A leucine on a helix near the target's C terminus sits at the center of this binding site, offering a purely hydrophobic side chain for a partner to cover. The target is a Ricin B lectin domain-containing protein from Pseudomonadota, and its partner here is a helical minibinder of 74 residues. Every structure and binding effect described is computed, and nothing has been measured.

Target sequence: MGQYVIEFKQNPDFVLGVDDQKEGAKVVLREKDSTVYRHALWDLNSDSGAITLNSSAGNLAIGSDRLDPQAQLSLKVYNPTDEKQRWELLKKPGFILSNGDNRLCIDNDARGTSTGNRIWLFQFNGSPAQQWNFVSLSNRLMSTFQEAAE

Starting binder sequence: SYTDNELADFFIEILQDNKVTAADVANMTDDEFDRLIAAAGDYSESDKRLLRRWHQAAKTSPKFFKFLQLVLDN

The predicted pose of the binder on its target:
């Protein structure tokens, strides 16, 4: 059971987050060092493939209304039978593929590097817009402590 | 004895469970922090020493304090 920040690999100053802890809140890019972790800390459910907002205690998952390119990602009420909120992380490491359609993945629109940049489903193409890094909270604590000691 | 990663998880969980802010952590005296840890579990002296170093970092490092604000504060 790990708590993770999901960094945009091309620019790790940015992470997946939300502006609100409610159903329907859009998943957007947020600046790592200015975002409270209740808006940017995720749990992985290995049984269902869900990515849930940690502050929601498993109740709100990243999902879409449809399995199509350009579908906006948002917080959905957790439903482990809904393939639109299930993600495949092992088939292509570094990418977050839709488990419902592995030809689609989580994508940072136009590789934007600003808070609020649109995060959506897009056709898998392997570009930097689609590459993510999961960083555990315990690793973040220890690395921040190490930097403070230097 | 726990690994450093396990202790880091415990540090965060203890603070979250007690609903403290980053400022609360930084303002805790050594005795108050020791009592908080003792209430949460039985830790070896070496484990407690690492937990205390993180408590002190909250007082002395702006970067570590900012991290705690992001994790703990509303």
């Amino acid at each position: 059971m790990g708590q993770y920040v999901i960094e945009f690999k091309q620019n790790p100053d940015f992470v997946l987050g939300v502006d609100d802890q409610k159903e329907g809140a859009k998943v957007v890019l947020r600046e790592k060092d200015s975002t409270v972790y209740r808006h940017a800390l995720w749990d992985l459910n290995s049984d269902s493939g869900a990515i849930t907002l940690n502050s929601s205690a498993g109740n709100l998952a990243i999902g879409s209304d449809r399995l199509d390119p350009q579908a906006q990602l948002s917080l959905k009420v957790y439903n482990p039978t809904d393939e639109k909120q299930r993600w495949e992380l092992l088939k292509k490491p570094g990418f977050i593929l839709s488990n419902g359609d592995n030809r689609l993945c989580i994508d940072n629109d136009a590789r934007g590097t600003s808070t609020g940049n649109r995060i959506w489903l897009f056709q898998f193409n392997g570009s930097p817009a689609q590459q993510w890094n999961f960083v555990s909270l315990s690793n973040r604590l220890m690395s921040t402590f190490q930097e403070a000691a230097e | 004895s726990y690994t450093d990663n396990e202790l880091a998880d415990f540090f965060i969980e203890i603070l979250q469970d007690n609903k403290v802010t980053a400022a609360d952590v930084a303002n805790m005296t050594d005795d108050e922090f020791d009592r908080l840890i003792a209430a949460a579990g039985d830790y070896s002296e070496s484990d407690k020493r690492l937990l205390r170093r993180w408590h002190q970092a909250a007082k002395t490092s702006p970067k570590f304090f900012k991290f705690l604000q992001l994790v703990l504060d509303n």

That leucine is the target's Leu141, and it shares its helix with Leu137, Met142 and Phe145. In the starting model, the binder surrounds it with Ala8, Phe11 and Ile12 from helix 1, Trp54 from helix 4, and Phe64 and Phe67 from helix 5. The binder's C-terminal end also reaches a second stretch of the target, from Asp33 to Arg38.

Each design is made from the best one so far, called the reference, and is compared with it. A change carries forward only when its design becomes the reference, a role first held by the starting binder.

The Q69S variant is predicted to bind the target more tightly than the reference. Position 69 lies on the binder's helix 5, and neither the glutamine nor the smaller serine keeps up any contact with the target, so the contacts do not explain the gain. This design becomes the reference, and Ser69 carries forward.

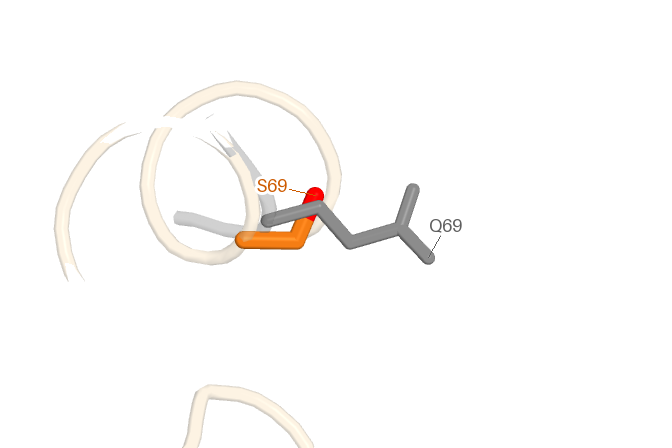
The Q69S change, with the old side chain in gray and the new one in orange; target residues, blue in the close-ups, are too distant to appear here. Here and below, any dashes link polar atoms that lie close in one sampled model; the text counts only contacts that most of the models share.

Predicted affinity following K66Y turns out much lower. Lys66, on helix 5, only grazes the target's Asp33, and the tyrosine does little more, brushing Asp33 and Ser34. Meanwhile, the binder's Ala8, Phe11 and Ile12 lose contact with the target's Ser138, Leu141 and Leu137, respectively, and meet Phe145 instead. This suggests that the bulky ring alters how the whole binder sits. Lys66 stays.

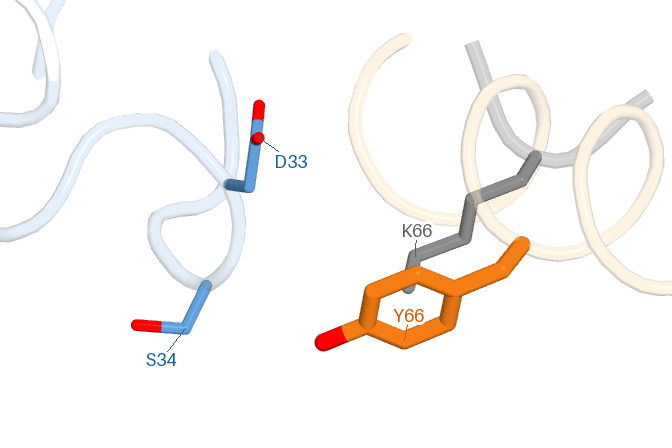
The K66Y change beside the target's Asp33 and Ser34.

On this prediction, W54K would leave binding about the same. Trp54, on helix 4, rests against the target's Leu141 and Phe145, and lysine reaches both, presumably with the hydrocarbon part of its long side chain. Contacts elsewhere are traded: the binder's Phe67 gains the target's Tyr37, for example, while its Phe11 loses Leu141. An aromatic ring appears dispensable at position 54, but with no clear gain the change is not kept.

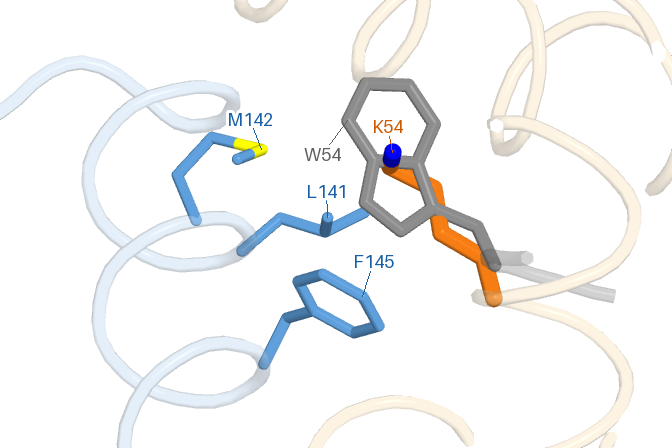
The W54K change with the target's Leu141, Met142 and Phe145.

Once F67W and D73L are in the sequence, affinity is expected to be lower. On helix 5, Phe67 lies against the target's Leu137, Arg140 and Leu141. The larger tryptophan gives up Leu137, while adding Thr144 and a hydrogen bond to Tyr37. In the binder's tail, Asp73 hardly reaches the target's Val36, whereas leucine settles against it and makes a backbone hydrogen bond to Arg38. New contacts evidently do not guarantee a better design. Neither change can be blamed alone, and both are dropped.

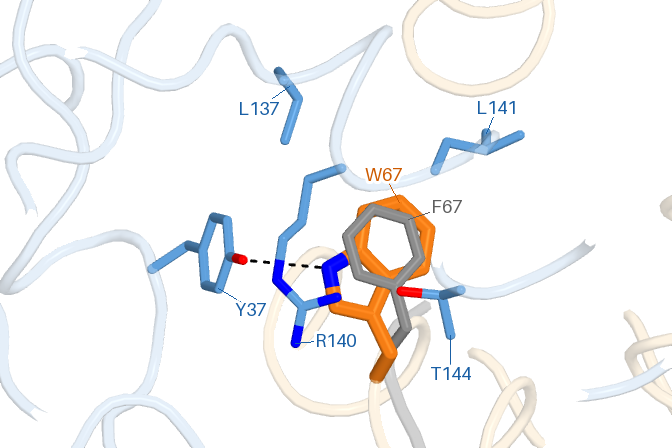
The F67W change among the target's Tyr37, Leu137, Arg140, Leu141 and Thr144.

The F64L variant should, by the computation, bind less tightly than the reference. From helix 5, Phe64 spans the target's Leu141, Thr144 and Phe145, but leucine retains only Thr144. Although still hydrophobic, it probably lacks the reach and broad face needed to cover neighboring turns of the target helix. Phe64 remains.

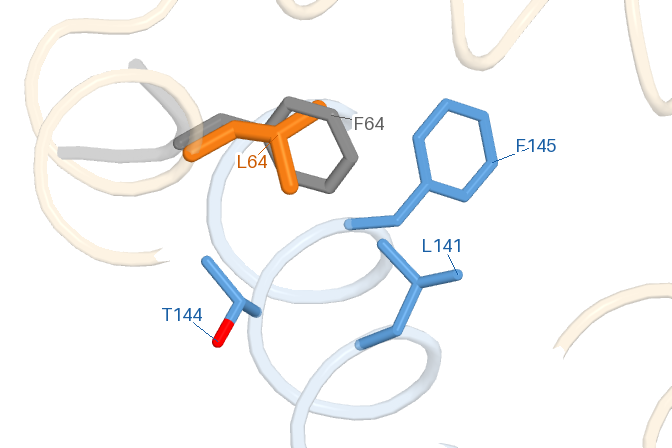
The F64L change facing the target's Leu141, Thr144 and Phe145.

Computed affinity after K63A comes out lower. Lys63, also on helix 5, lies along the target's Thr144 and Glu147 and forms a salt bridge with the glutamate. Alanine has neither the length nor the charge for this, and merely skims Thr144. The lost charge pair is a likely cause, though the lost packing may contribute too. The reference keeps its lysine.

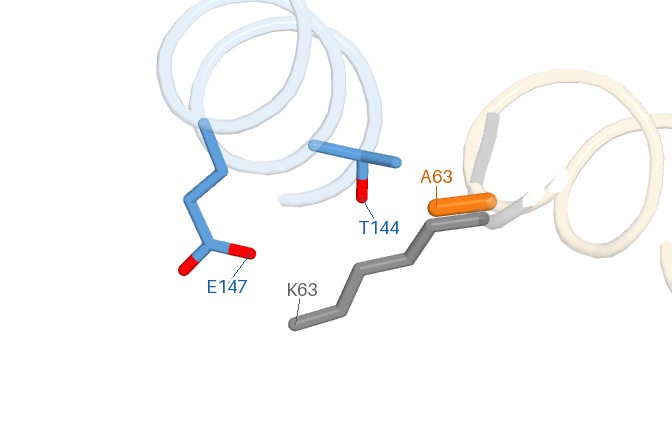
The K63A change near the target's Thr144 and Glu147.

As modelled, F64L and L70V together would make binding much weaker. Leu64 touches the target's Leu141 and Thr144 this time, but again misses Phe145. Farther along helix 5, Leu70 contacts the target's Asp33 and Tyr37, and its backbone hydrogen-bonds to that of Tyr37. The shorter valine keeps only the packing against Tyr37, and the binder's Ala8 also loses Leu141. Since F64L alone costs less, L70V seems to add harm in this setting, perhaps because a beta-branched residue is less suited to a helix. Neither change is kept.

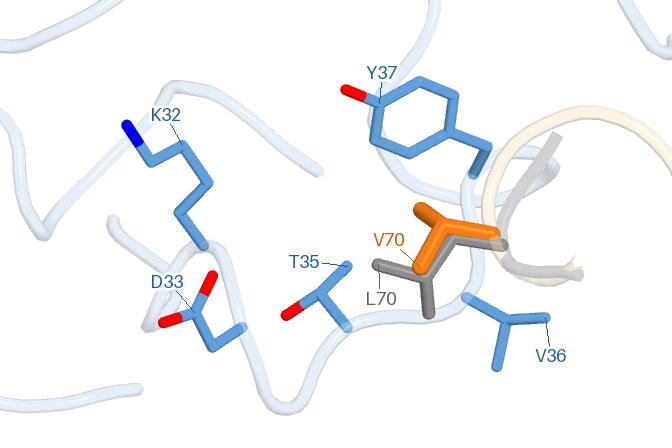
The L70V change alongside the target's Lys32, Asp33, Thr35, Val36 and Tyr37.

With L51F and W54F in the sequence, predicted affinity is higher. Both lie on helix 4, where position 51 has no lasting target contact before or after. Phe54 keeps the tryptophan's contacts with the target's Leu141 and Phe145 and adds Met142. Around it, the binder's Asp4 and Ala8 take over from Asn5 against Met142, and its Leu50 meets Phe145. The smaller ring may let the helices settle more snugly, or Phe51 may adjust the binder's own packing; their contributions cannot be separated. Both join Ser69 in the new reference.

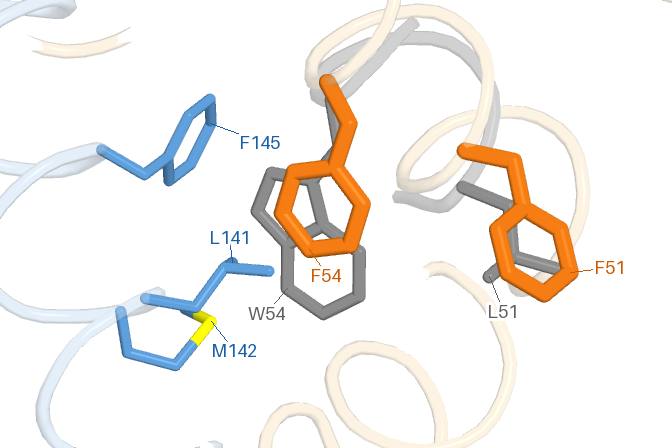
The W54F and L51F changes, with the target's Leu141, Met142 and Phe145.

The F11V variant is expected to bind far less tightly than this reference. Phe11 extends from helix 1 to press on the target's Leu141, which the short valine scarcely reaches. The binder's Asn5 and Leu70 also lose packing against the target's Ser138 and Ser34, respectively, and a new hydrogen bond from its Asp9 to Ser138 does not make up the difference. Removing the ring plausibly leaves a gap beside the central leucine. Phe11 is retained.

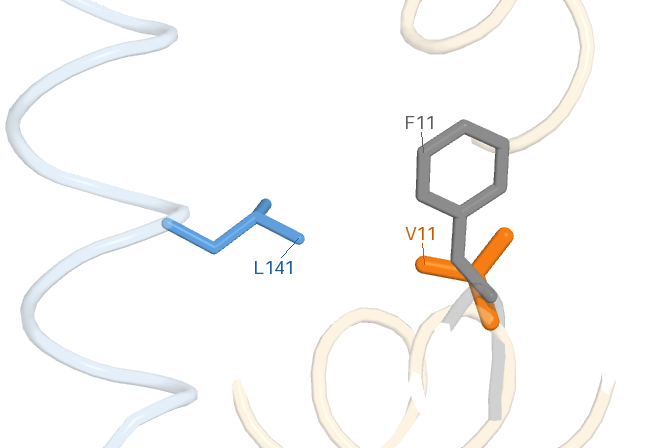
The F11V change next to the target's Leu141.

Modelled affinity following V20L turns out essentially unchanged. Position 20 sits in a binder loop, where neither valine nor leucine engages the target in a sustained way. The extra carbon appears to be tolerated without offering anything to the interface, and Val20 stays.

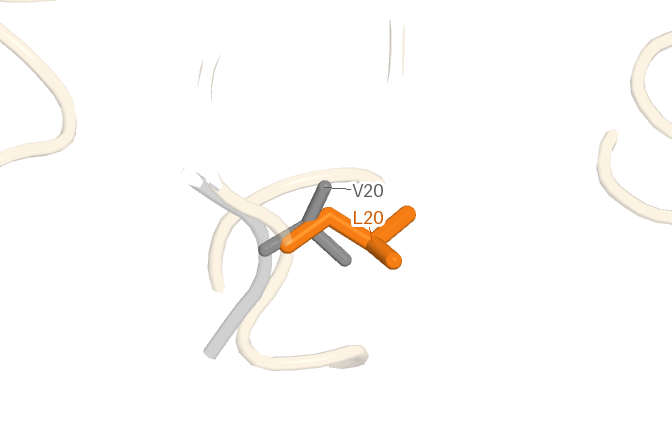
The V20L change, with no target residue near enough to be shown.

On this prediction, N27A would make binding stronger. Neither residue at this helix 2 position holds a contact with the target, so the interface offers no direct explanation. Alanine generally favors a helix more than asparagine does, and it may steady the binder's fold, but that is an inference. Ala27 carries forward in the new reference, along with Phe51, Phe54 and Ser69.

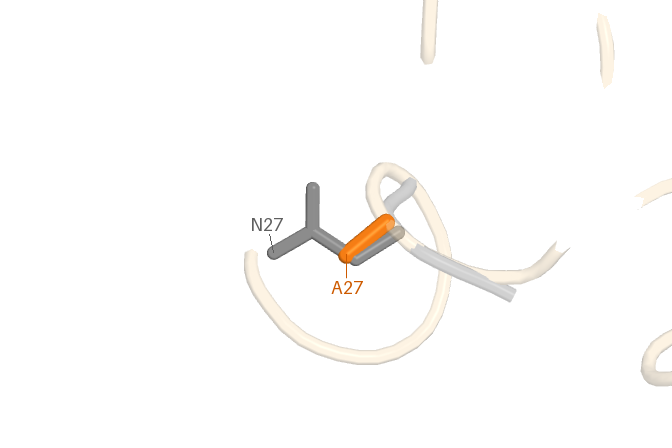
The N27A change, with no target residue within drawing range.

Once F67Y is in place, computed affinity is much lower. In the current reference, Phe67 nestles among the target's Tyr37, Leu137, Arg140, Leu141 and Thr144, linking both parts of the site. Tyrosine hydrogen-bonds to the backbone of Leu137 but no longer packs against Leu137 or Tyr37. On helix 1, Asp9 replaces Asn5 as the hydrogen-bond partner of the target's Ser138. Accommodating the added hydroxyl probably moves the ring out of its close fit, and the change is dropped.

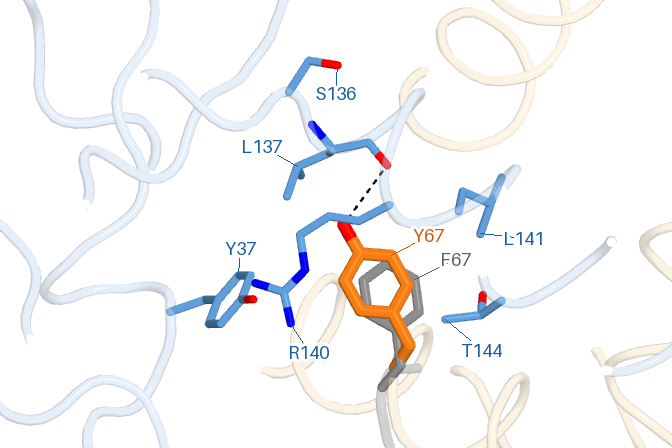
The F67Y change among the target's Tyr37, Ser136, Leu137, Arg140, Leu141 and Thr144.

The F67H variant is predicted to bind much less tightly than the reference. Its placement on the target is too uncertain for any new contacts to be described. Histidine is smaller and more polar than phenylalanine, and may be a poor match for the largely nonpolar surroundings of Phe67, although no reliable structure supports that reading. The reference stands.

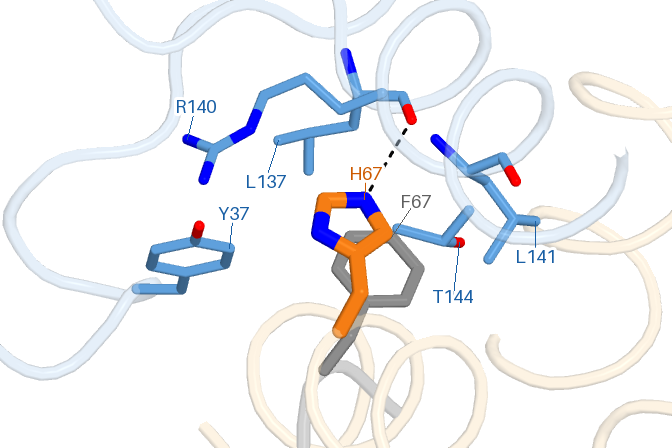
The F67H change with the target's Tyr37, Leu137, Arg140, Leu141 and Thr144.

Predicted affinity after V20I comes out about the same. Like valine and leucine, isoleucine in this binder loop forms no persistent contact with the target. The position seems indifferent to these similar hydrophobic side chains, and the reference keeps Val20.

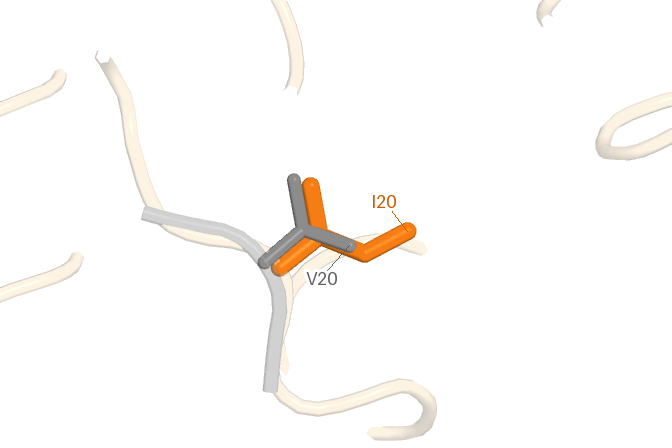
The V20I change, too far from the target for any of its residues to appear.

As computed, N5H would make little difference to binding. Asn5, early in helix 1, hydrogen-bonds to the target's Ser138 and Asn139 and leans on Ser138. Histidine, which can also donate and accept hydrogen bonds, preserves all of this and adds packing against Asn139 and Met142. It appears to do the same polar job, with no evident benefit from the wider contact. Asn5 remains.

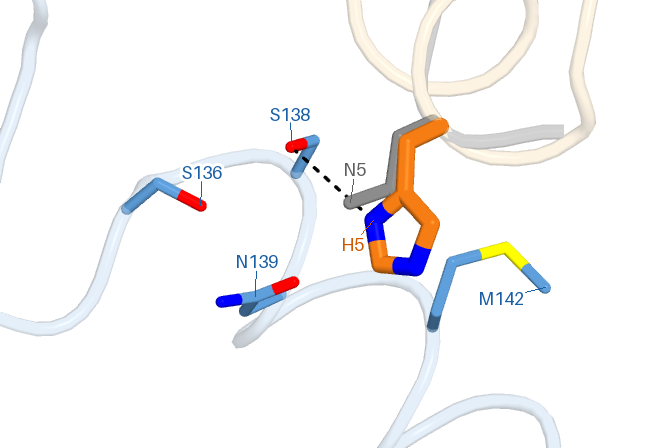
The N5H change beside the target's Ser136, Ser138, Asn139 and Met142.

Once N5L and L70R are in the sequence, affinity is expected to be far lower. Leu5 touches the target's Ser138, Asn139 and Met142, but its side chain cannot make the asparagine's hydrogen bonds. Leu70 in the reference lies along the whole target stretch from Asp33 to Tyr37, whereas arginine packs only against its ends. Arg70 keeps the backbone bond with Tyr37 and gains a salt bridge to Asp33 and hydrogen bonds to the backbone of Lys32 and Thr35, yet it also brings a positive charge close to the target's Arg140.

Nearby, the binder's Lys66 loses its hydrogen bond to the Asp33 backbone, and its Phe67 loses Tyr37 and Thr144. Repulsion, disturbed packing and the missing bonds at position 5 could all contribute, so neither change can be singled out. Both are discarded.

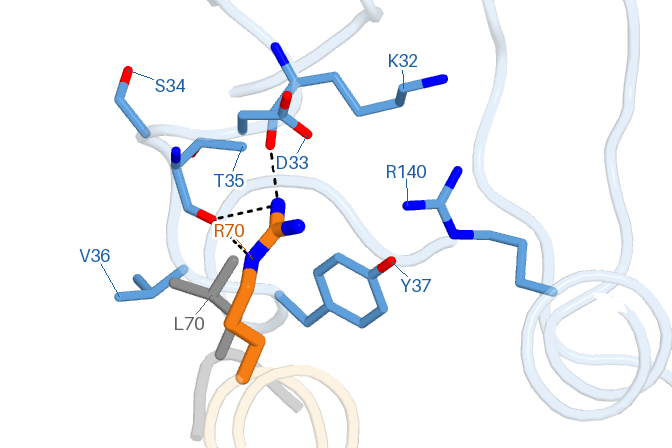
The L70R change with the target's Lys32 through Tyr37 and Arg140.

The F67I variant should, in the model, bind far less tightly than the reference. Isoleucine holds on to the target's Arg140 and Leu141 but lets go of Tyr37, Leu137 and Thr144. Helix 1 contacts shift as well, with the binder's Asn5 leaving Ser138 and its Ala8 leaving Leu141. Although the binder's Ile12 and Lys63 pick up Leu137 and Thr144, they do not compensate. Hydrophobicity alone seems insufficient at position 67, where the length and flat shape of the phenyl ring probably matter too. Phe67 stays.

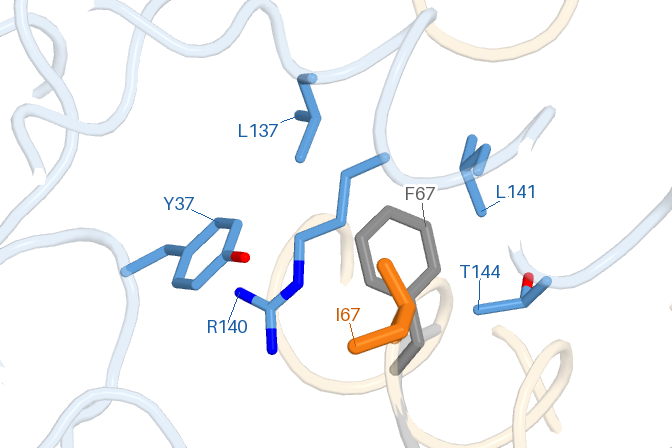
The F67I change amid the target's Tyr37, Leu137, Arg140, Leu141 and Thr144.

The best design overall carries Q69S, L51F, W54F and N27A. It is predicted to bind far better than the starting binder, and its interface is modelled with confidence.

Final binder sequence: SYTDNELADFFIEILQDNKVTAADVAAMTDDEFDRLIAAAGDYSESDKRLFRRFHQAAKTSPKFFKFLSLVLDN

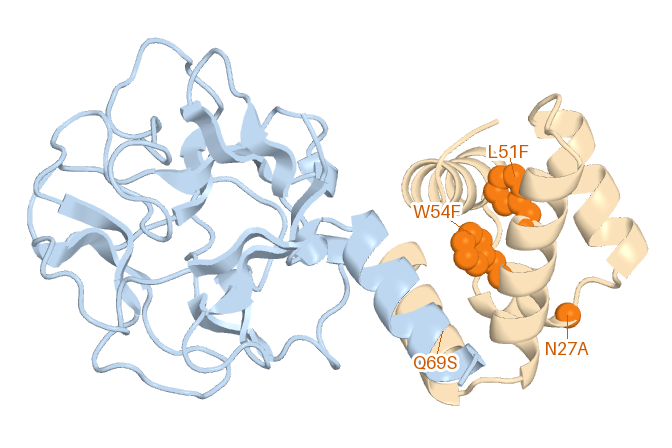
The whole final complex, with the target in pale blue, the binder in pale orange and the side chains that differ from the start as orange spheres.

Against this target, the predictions favor a closely fitted hydrophobic cover over its Leu141, Met142 and Phe145. The binder's Phe11 and Phe64 supply broad rings that the smaller valine and leucine, respectively, fail to replace. Phe67 joins that cover to the target's Tyr37 and appears especially demanding: tyrosine, histidine and isoleucine all fare much worse, and tryptophan fares worse when paired with D73L. Position 54 is more permissive, accepting lysine and doing best as phenylalanine together with Phe51.

Around this center, the predictions favor Lys63 opposite the target's Glu147, Leu70 along the loop leading to its Tyr37, and a hydrogen-bonding asparagine or histidine at position 5, facing its Ser138 and Asn139. They argue against tyrosine at binder position 66 and, on the evidence of paired changes only, against valine or arginine at 70 and leucine at 5. Away from the interface, the binder's Ala27 and Ser69 help for reasons the contacts do not reveal, while conservative swaps at position 20 matter little. Above all, the predictions favor preserving the nonpolar fit and avoiding changes that give it up in exchange for new hydrogen bonds.